The target is an M67 family metallopeptidase from the FCB group, possibly a single domain of it.

Target sequence: MAARSRGVEMFDKAIWNAMFVHAQREYPAECCGIVTEDASGVQTIHPCENIQDKLHAADPETHPRTSRTAYRMNDMHVMKIQSEAEQAGGRIVAIYHSHIDVDAYFSQEDQDAATFFGEPTYPGVVYPIIPVKNARVDVGGEKVFQWRDSSSKFEEVEIR

Starting nanobody, numbered sequentially along the chain: EVQLVESGGGLVQPGGSLRLSCAASGFTFSKYDMSWVRQAPGKGLEWVATILSDGGMTDYVDSVKGRFTISRDNAKKSLYLQMNSLRAEDTAVYYCAKKYPYGAPGGLDYRGQGTLVTVSS

In silico complex, binder last:
């Protein structure tokens, strides 16, 4: 079992609470969003639209999954968030989503979506997953995943 | 079995133009969003542009907006990047990439070997 690196900090309580509120509000759709951190270390949450249902409705053959089991972000919105963060000397630090009526886990599909030819698409970015069960956030059931070079995959990291 | 073959790179003066092409095979091209990405010397990969599977929406990184145009021809299984008003900072190896259809942008599941674009000042 790989140990988490010393000094790795997660989000303050306000950022976690904002993720929980977002996840609760979107149920039974998966929510998704981004956390950025500026040059001063200040974190900002960016709730994003999950466009999966729109894609499914427009072309169910190409996009067979719905927002109940999948999420898809708007590429322009994410590129704008990233660009603005980088212009301010910061970066994306987290990409979060929720799971509906199941536990937090990082599936092979999550692995595939987060990698770019065997490497993390967003190096150093962590992936919080927030389970929402029976229309309520499963507080304490959240998990965070981060790329591990030693195993060449995303693995659960300790939150606290 | 998936193949993406980029072409059209070369040496060009600042202010010049190039048109990159990407021939796709081994998958149902018309069902996938496609992207161009680039890698400047000593730098990481940078997203340049994305086009949806039906051609209905295109997106660009701000540094190329108004200068580059992504397009596709689903009948020819081909992706294109028209690059105008080229600048020294556009020097990079350009890759055609097949997008993974879920999650955040940049989930790319295959790319070609790339084609080198050199903008010499």
């Amino acid at each position: 079992m790989a140990a988490r690196s010393r000094g790795v900090e997660m989000f303050d309580k306000a950022i976690w609470n904002a993720m929980f509120v977002h996840a609760q509000r979107e149920y039974p759709a998966e929510c998704c969003g981004i956390v950025t951190e500026d040059a001063s270390g200040v974190q900002t949450i960016h709730p994003c639209e999950n466009i999966q249902d729109k894609l499914h409705a427009a072309d169910p053959e190409t996009h067979p999954r719905t927002s109940r089991t999948a999420y898809r972000m708007n590429d322009m919105h994410v590129m704008k968030i990233q660009s603005e963060a980088e212009q301010a000397g910061g970066r994306i630090v987290a990409i979060y989503h929720s799971h509906i009526d199941v536990d937090a886990y990082f599936s092979q599909e999550d692995q595939d979506a987060a990698t770019f030819f065997g490497e993390p698409t967003y190096p150093g970015v962590v992936y919080p997953i927030i389970p929402v069960k029976n229309a309520r956030v499963d507080v304490g059931g959240e998990k965070v995943f981060q790329w591990r070079d030693s195993s060449s995959k995303f693995e659960e990291v300790e939150i606290r | 079995e998936v193949q993406l073959v980029e072409s059209g790179g070369g040496l060009v003066q600042p202010g010049g133009s190039l048109r990159l092409s990407c021939a796709a095979s081994g998958f149902t091209f018309s069902k996938y969003d496609m992207s161009w990405v680039r890698q400047a010397p000593g730098k990481g990969l940078e997203w340049v542009a994305t086009i949806l599977s039906d051609g209905g929406m295109t997106d660009y990184v701000d540094s190329v907006k108004g200068r580059f145009t992504i397009s596709r021809d689903n009948a020819k299984k081909s992706l294109y990047l028209q690059m105008n008003s080229l600048r020294a900072e556009d020097t990079a190896v350009y890759y055609c990439a097949k997008k993974y259809p879920y999650g955040a942008p940049g989930g790319l599941d295959y790319r070609g070997q790339g084609t080198l674009v050199t903008v010499s000042s």

Every structure and every effect on binding described here is a computational prediction, not a measurement.

## Candidate 1: CDR1 and CDR3

What does K31Y/A104W/P105L do to the starting nanobody?

It comes out behind in the prediction. The edits add two aromatic rings and a leucine, but the binder has no reliable placement before or after, so contacts cannot explain the result. The start remains the incumbent, the best design so far.

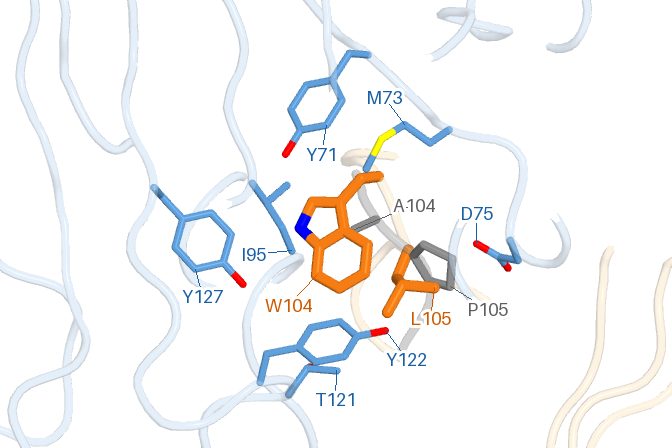
A104W/P105L near target Tyr71, Met73, Asp75 and Tyr122, with old side chains gray, new ones orange and target residues blue. Only one of the repeated predictions is pictured each time, with dashes for its possible hydrogen bonds; the text counts only contacts that most of the models share.

## Candidate 2: Serine in CDR2

How does G56S fare alone?

It ranks about the same and is not kept. Serine adds a small polar side chain to a flexible spot, and the binder's position on the target stays uncertain.

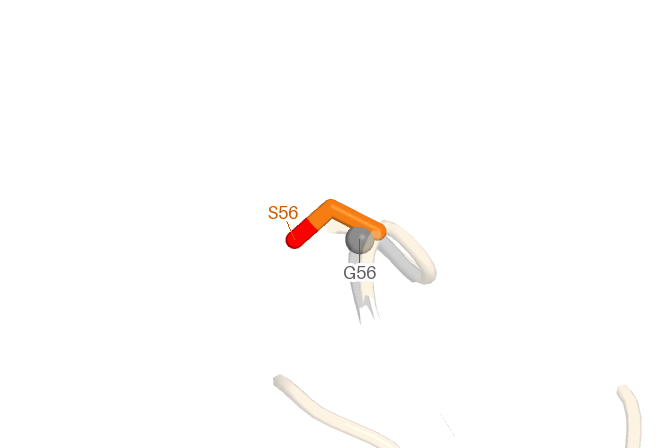
G56S, with the old binder laid onto the new pose and no target residue close enough to draw.

## Candidate 3: Valine with serine

What if that serine comes with a CDR1 edit, as Y32V/G56S?

The pair ranks better and becomes the incumbent. The binder now has a credible placement, in which Ser56 grazes target Met76 and Val32 makes no consistent contact. Since G56S alone changed little, replacing the bulky Tyr32 probably matters, alone or together with the serine, though the contacts do not show why.

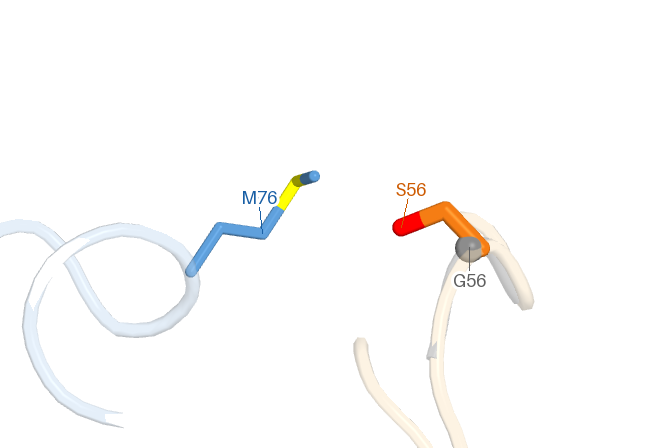
G56S beside target Met76, with the old binder laid onto the new pose.

## Candidate 4: Phenylalanine at 105

How does P105F in CDR3 compare?

It is predicted to bind more weakly. Pro105 rests against target Asp75 and Val78, and its backbone hydrogen-bonds to target Tyr122. Phenylalanine keeps both helix contacts but loses the bond, and binder Leu52 leaves target Met76 as other contacts shift. Proline's compact, rigid ring may hold the loop in a shape that suits this surface.

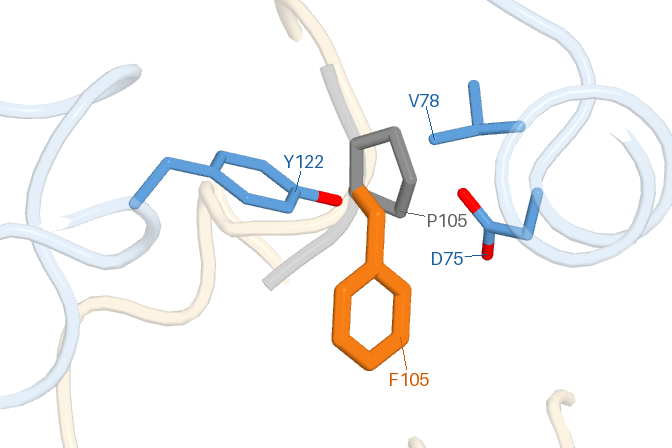
P105F with target Asp75, Val78 and Tyr122.

## Candidate 5: Leucine and arginine

What happens with M57L/P105R?

This candidate ranks far worse and cannot be placed reliably. In the incumbent, Met57 of CDR2 lies against target Met76 and Met79. Branched leucine may follow those side chains less easily, while arginine puts a long, charged group where proline met target Val78. Either edit could be responsible.

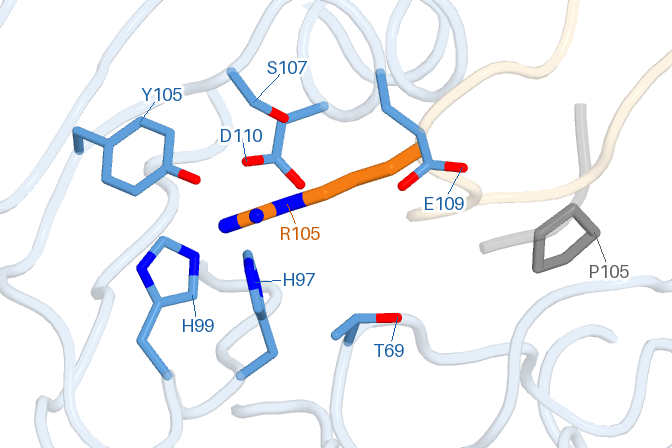
P105R laid onto the earlier design's pose, near target His97, His99, Glu109 and Asp110.

## Candidate 6: Along CDR3

Where does G103W/G107H/L108V land?

It lands far behind in the prediction, without a dependable pose. The backbone of Gly103 had hydrogen-bonded to those of target Tyr71 and Met73, and Gly107 had skimmed the surface. Leu108 had lain against target Phe116 and Phe117, with a backbone bond to target Thr115. Rings in place of glycines could obstruct this close approach, and valine has less reach than leucine.

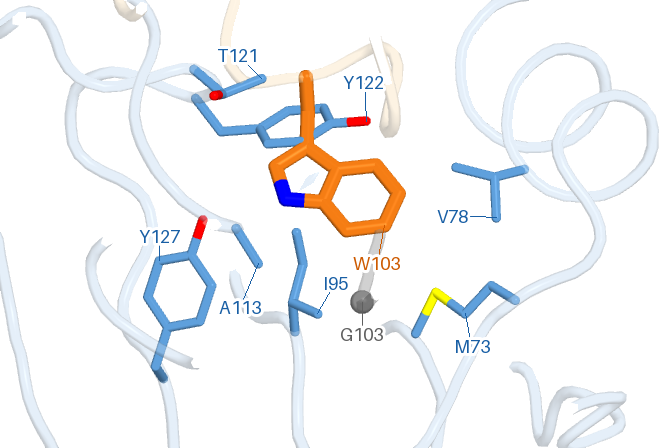
G103W laid onto the earlier design's pose, among target Met73, Val78, Ile95 and Tyr122.

## Candidate 7: CDR2 and position 108

What comes of M57I/T58D/L108I?

Predicted binding is far weaker, and no clear placement emerges. Isoleucine keeps positions 57 and 108 hydrophobic, but it branches next to the backbone and may fit less well against the target's methionines and phenylalanines. Aspartate also adds a charge where Thr58 brushed target Met79. These effects cannot be separated.

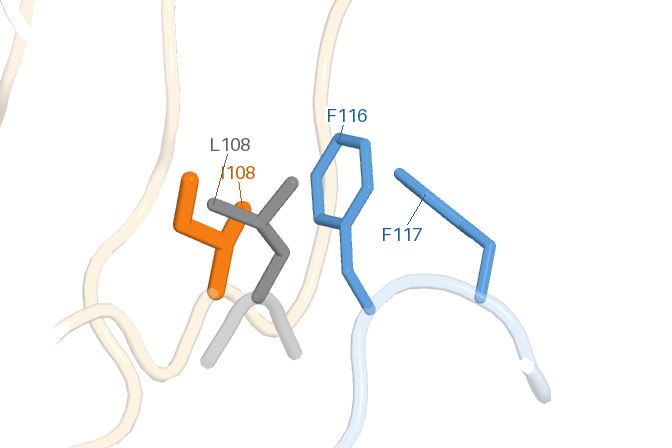
L108I beside target Phe116 and Phe117.

## Candidate 8: A lysine and two tyrosines

Does trimming side chains with K31A/Y100S/Y110F change the ranking?

Yes, it comes out ahead in the prediction, and all three edits are carried forward. In CDR1, Lys31 only grazed target Asp59, whereas Ala31 settles against target Asp59 and Thr62 and makes a backbone hydrogen bond to target His63. In CDR3, Ser100 gives up tyrosine's packing against target Asp112 and Ala113, and position 110 still just reaches target Phe117.

Elsewhere, binder Leu45, Trp47 and Thr50 gain contacts with target Phe116, Met79 and Met76 respectively, while some others go, including the bond from Gly103 to target Met73. Smaller side chains may let the binder reseat itself, but no single edit can take the credit.

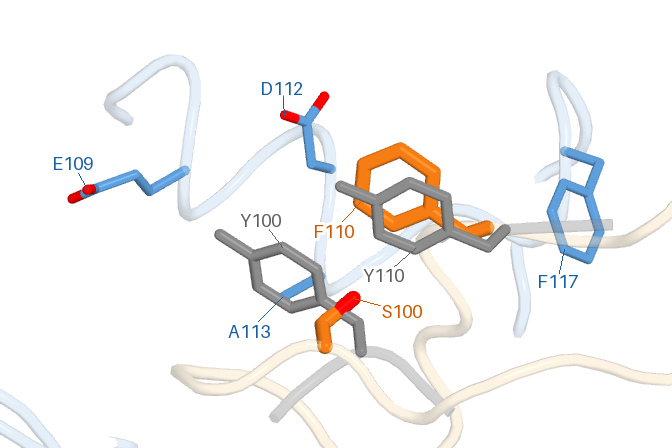
Y100S/Y110F with target Glu109, Asp112, Ala113 and Phe117.

## Candidate 9: Arginine and phenylalanine

How does D59R/A104F compare with this incumbent?

It ranks far worse, and its pose is uncertain. Binder Asp59, in CDR2, had sat against target Met76 and Met79. Ala104 had nestled by target Ala113 and Ala114, its backbone bonded to target Tyr71. Both replacements are much larger, and one reverses a charge, so either could disturb the fit.

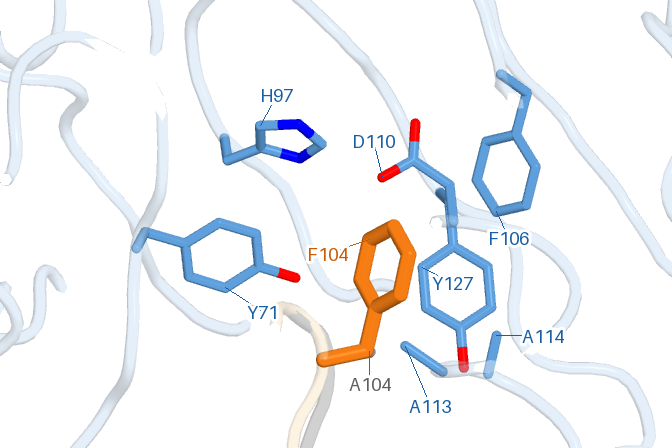
A104F among target Tyr71, Phe106, Ala113 and Ala114.

## Candidate 10: Lysine to arginine

Does the conservative CDR3 edit K99R make a difference?

It is predicted to bind more tightly and becomes the incumbent. Like lysine, Arg99 forms a salt bridge with target Asp75 and lies against target Arg72 despite their shared charge. Its flat group spreads that charge and may suit both neighbours better. The contacts alone do not explain the gain: they are unchanged here, and Ala31 loses its bond to target His63.

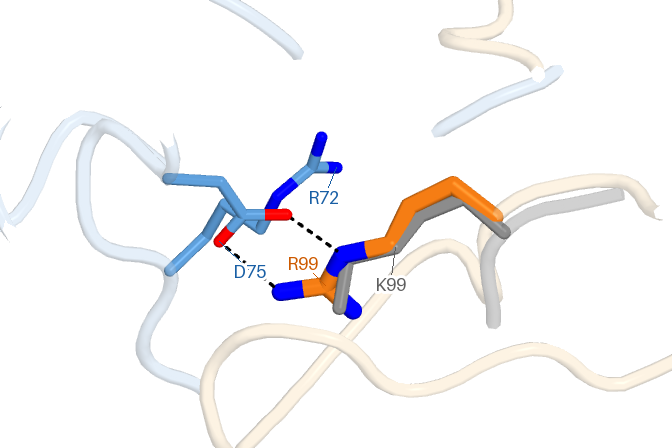
K99R with target Arg72 and Asp75.

## Candidate 11: Aliphatic side chains

What does the more hydrophobic D59L/A104I do?

It falls far behind in the prediction. Leu59 still meets target Met76 and Met79 and adds target Asp75. Ile104 reaches target Met73, Ile95, Tyr122 and Tyr127, but loses alanine's backbone bond to target Tyr71 and its contact with target Ala114. Binder Thr50 and Leu52 also leave target Met76, suggesting that the new contacts come at the expense of the existing fit.

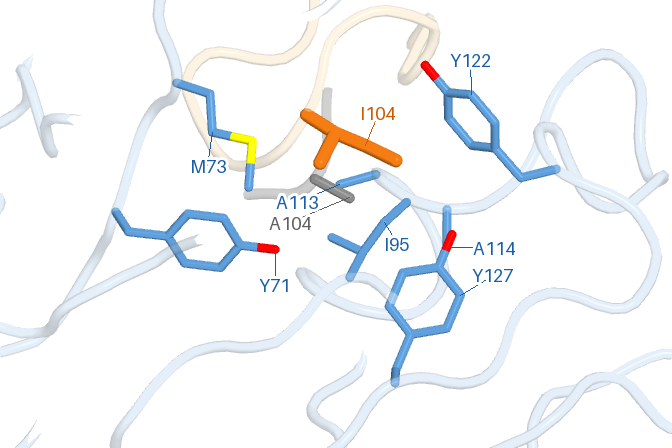
A104I among target Tyr71, Met73, Ile95, Tyr122 and Tyr127.

## Candidate 12: Both ends of CDR3

How does R99G/D109I turn out?

It ranks far worse, with no trustworthy placement. Glycine cannot supply the salt bridge to target Asp75 or the packing against target Arg72, and it may loosen the loop. Asp109 had only brushed target Phe117, but its replacement could also contribute.

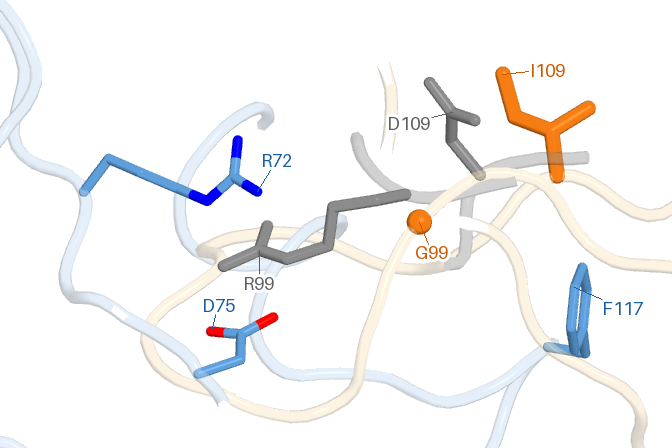
R99G/D109I laid onto the earlier design's pose, near target Arg72, Asp75 and Phe117.

## Candidate 13: Leucine and histidine

What is the effect of V32L/R99H?

The candidate is predicted to bind far more weakly. Leu32 makes fuller contact with target Thr62 than valine did, and binder Thr28 gains a hydrogen bond to the same residue. However, His99, shorter than arginine and mostly uncharged, has no lasting contact, and some packing against target Met76 and Met79 disappears. The gains in CDR1 apparently cannot offset these losses.

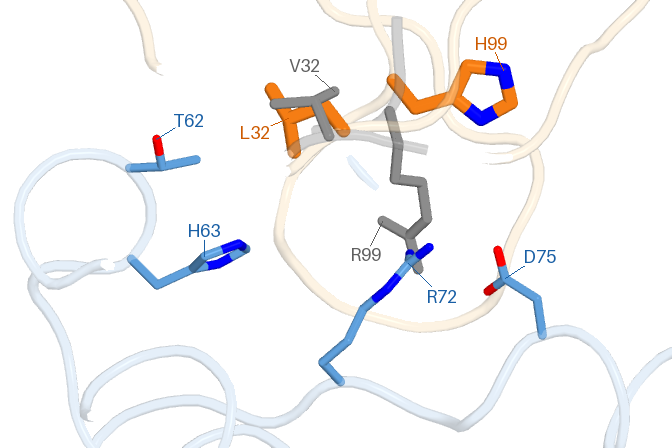
V32L/R99H with target Thr62, His63, Arg72 and Asp75.

## Candidate 14: Phenylalanine at 103

What does G103F do by itself?

It ranks far worse and leaves the pose unresolved. Gly103 had made a backbone-to-backbone hydrogen bond with target Tyr71. As the only edit, G103F accounts for the loss, probably because that close approach needs glycine's small size or its unusual backbone freedom.

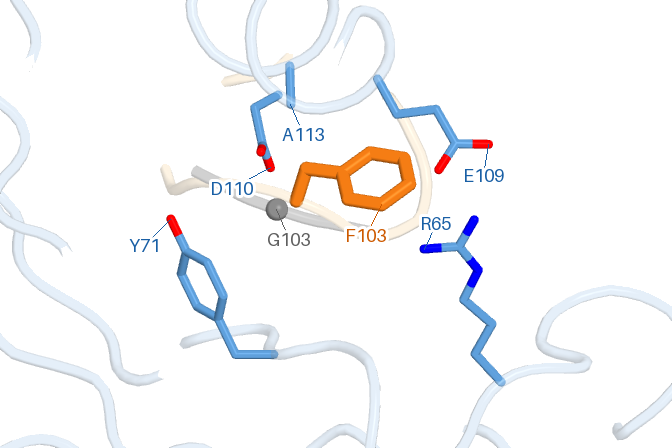
G103F near target Arg65, Tyr71, Glu109 and Asp110.

## Candidate 15: Positions 32, 99 and 103

Where does V32H/R99Y/G103V stand?

It trails far behind in the prediction and has no settled pose. Val32 had only light contact with target Thr62. Tyrosine cannot replace the salt bridge from Arg99 to target Asp75, and valine may crowd the backbone bond to target Tyr71. Both readings agree with earlier candidates, though neither is isolated here.

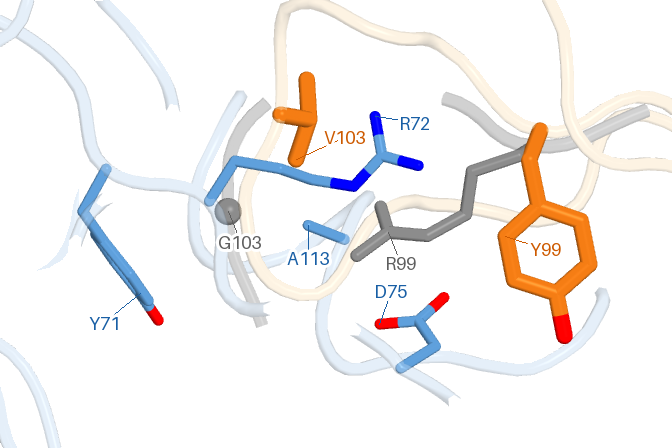
R99Y/G103V laid onto the earlier design's pose, near target Tyr71, Arg72, Asp75 and Ala113.

## Candidate 16: Two aspartates

What follows when D59K/D109L replaces two acidic residues?

Predicted binding is much weaker. Lys59 merely grazes target Met79, where aspartate lay against both target Met76 and Met79. Leu109 now meets target Asp112. CDR3 gains backbone bonds to target Arg72 and Met73, but Ala104 loses its hold on target Tyr71 and Ala114. Looser contact with the methionines and a shifted loop may both contribute.

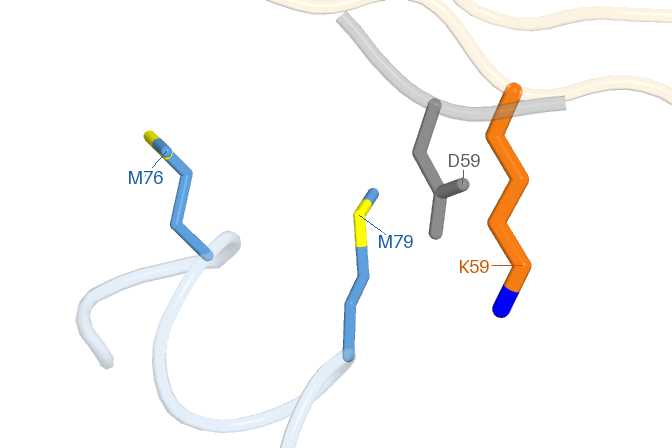
D59K beside target Met76 and Met79.

## Candidate 17: Glutamate and asparagine

How does the polar pair D59E/R99N fare?

It ranks far worse. Neither new residue keeps a stable contact, so position 59 no longer meets target Met76 and Met79, and position 99 loses target Arg72 and Asp75. Glutamate preserves aspartate's charge, hinting that length matters at 59, but the missing salt bridge could explain the result alone.

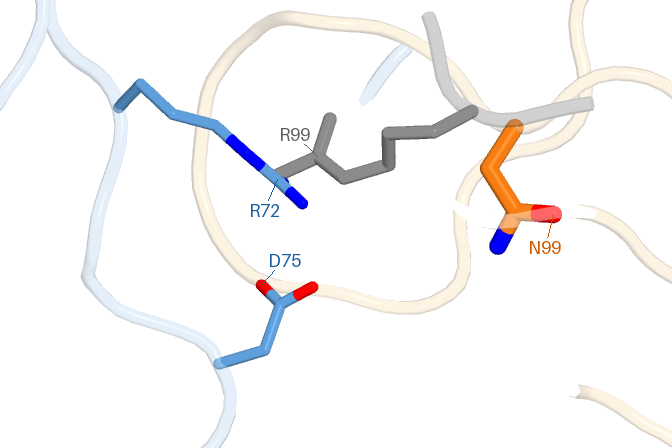
R99N with target Arg72 and Asp75.

## The resulting design

Which design ranks best overall?

Candidate 10 does, carrying K31A/Y32V/G56S/K99R/Y100S/Y110F. It ranks far better than the start and has a confidently modelled interface.

Its sequence: EVQLVESGGGLVQPGGSLRLSCAASGFTFSAVDMSWVRQAPGKGLEWVATILSDGSMTDYVDSVKGRFTISRDNAKKSLYLQMNSLRAEDTAVYYCAKRSPYGAPGGLDFRGQGTLVTVSS

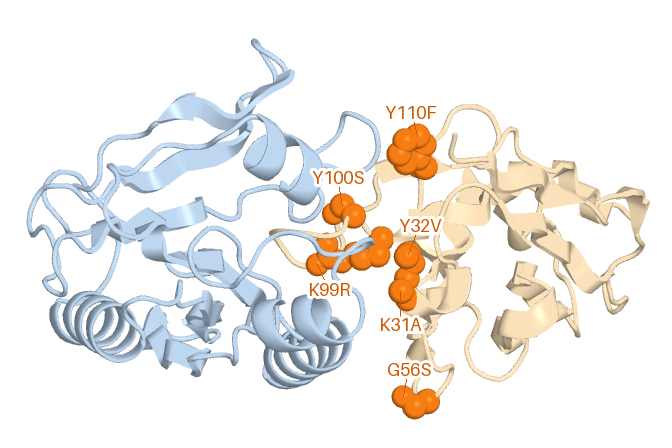
The whole final complex, with the target pale blue, the binder pale orange and side chains that differ from the start as orange spheres.

What does this target want from a binder?

The predictions favor a CDR3 with compact residues where it comes closest. Gly103 and Ala104 bond through their backbones to target Tyr71, and Pro105 fits against target Met73, Val78 and Ile95. Arginine is preferred to lysine at binder position 99, where it pairs with target Asp75, while binder Asp33 pairs with target Arg72.

They also favor covering two hydrophobic patches. Target Met76 and Met79 are met by binder Trp47, Thr50, Leu52, Met57 and the short Asp59. Target Phe116 and Phe117 are met mainly by aliphatic side chains, including binder Leu108 and the framework's Val37 and Leu45. In CDR1, small residues at 31 and 32 accompany better rankings.

The clearest things to avoid are bulky side chains at binder positions 103 and 105, where single edits rank worse. Removing the positive charge at 99, enlarging Ala104, or replacing Met57, Asp59, Leu108 or Asp109 also looks unfavorable, although each of those binder changes appears only alongside other edits.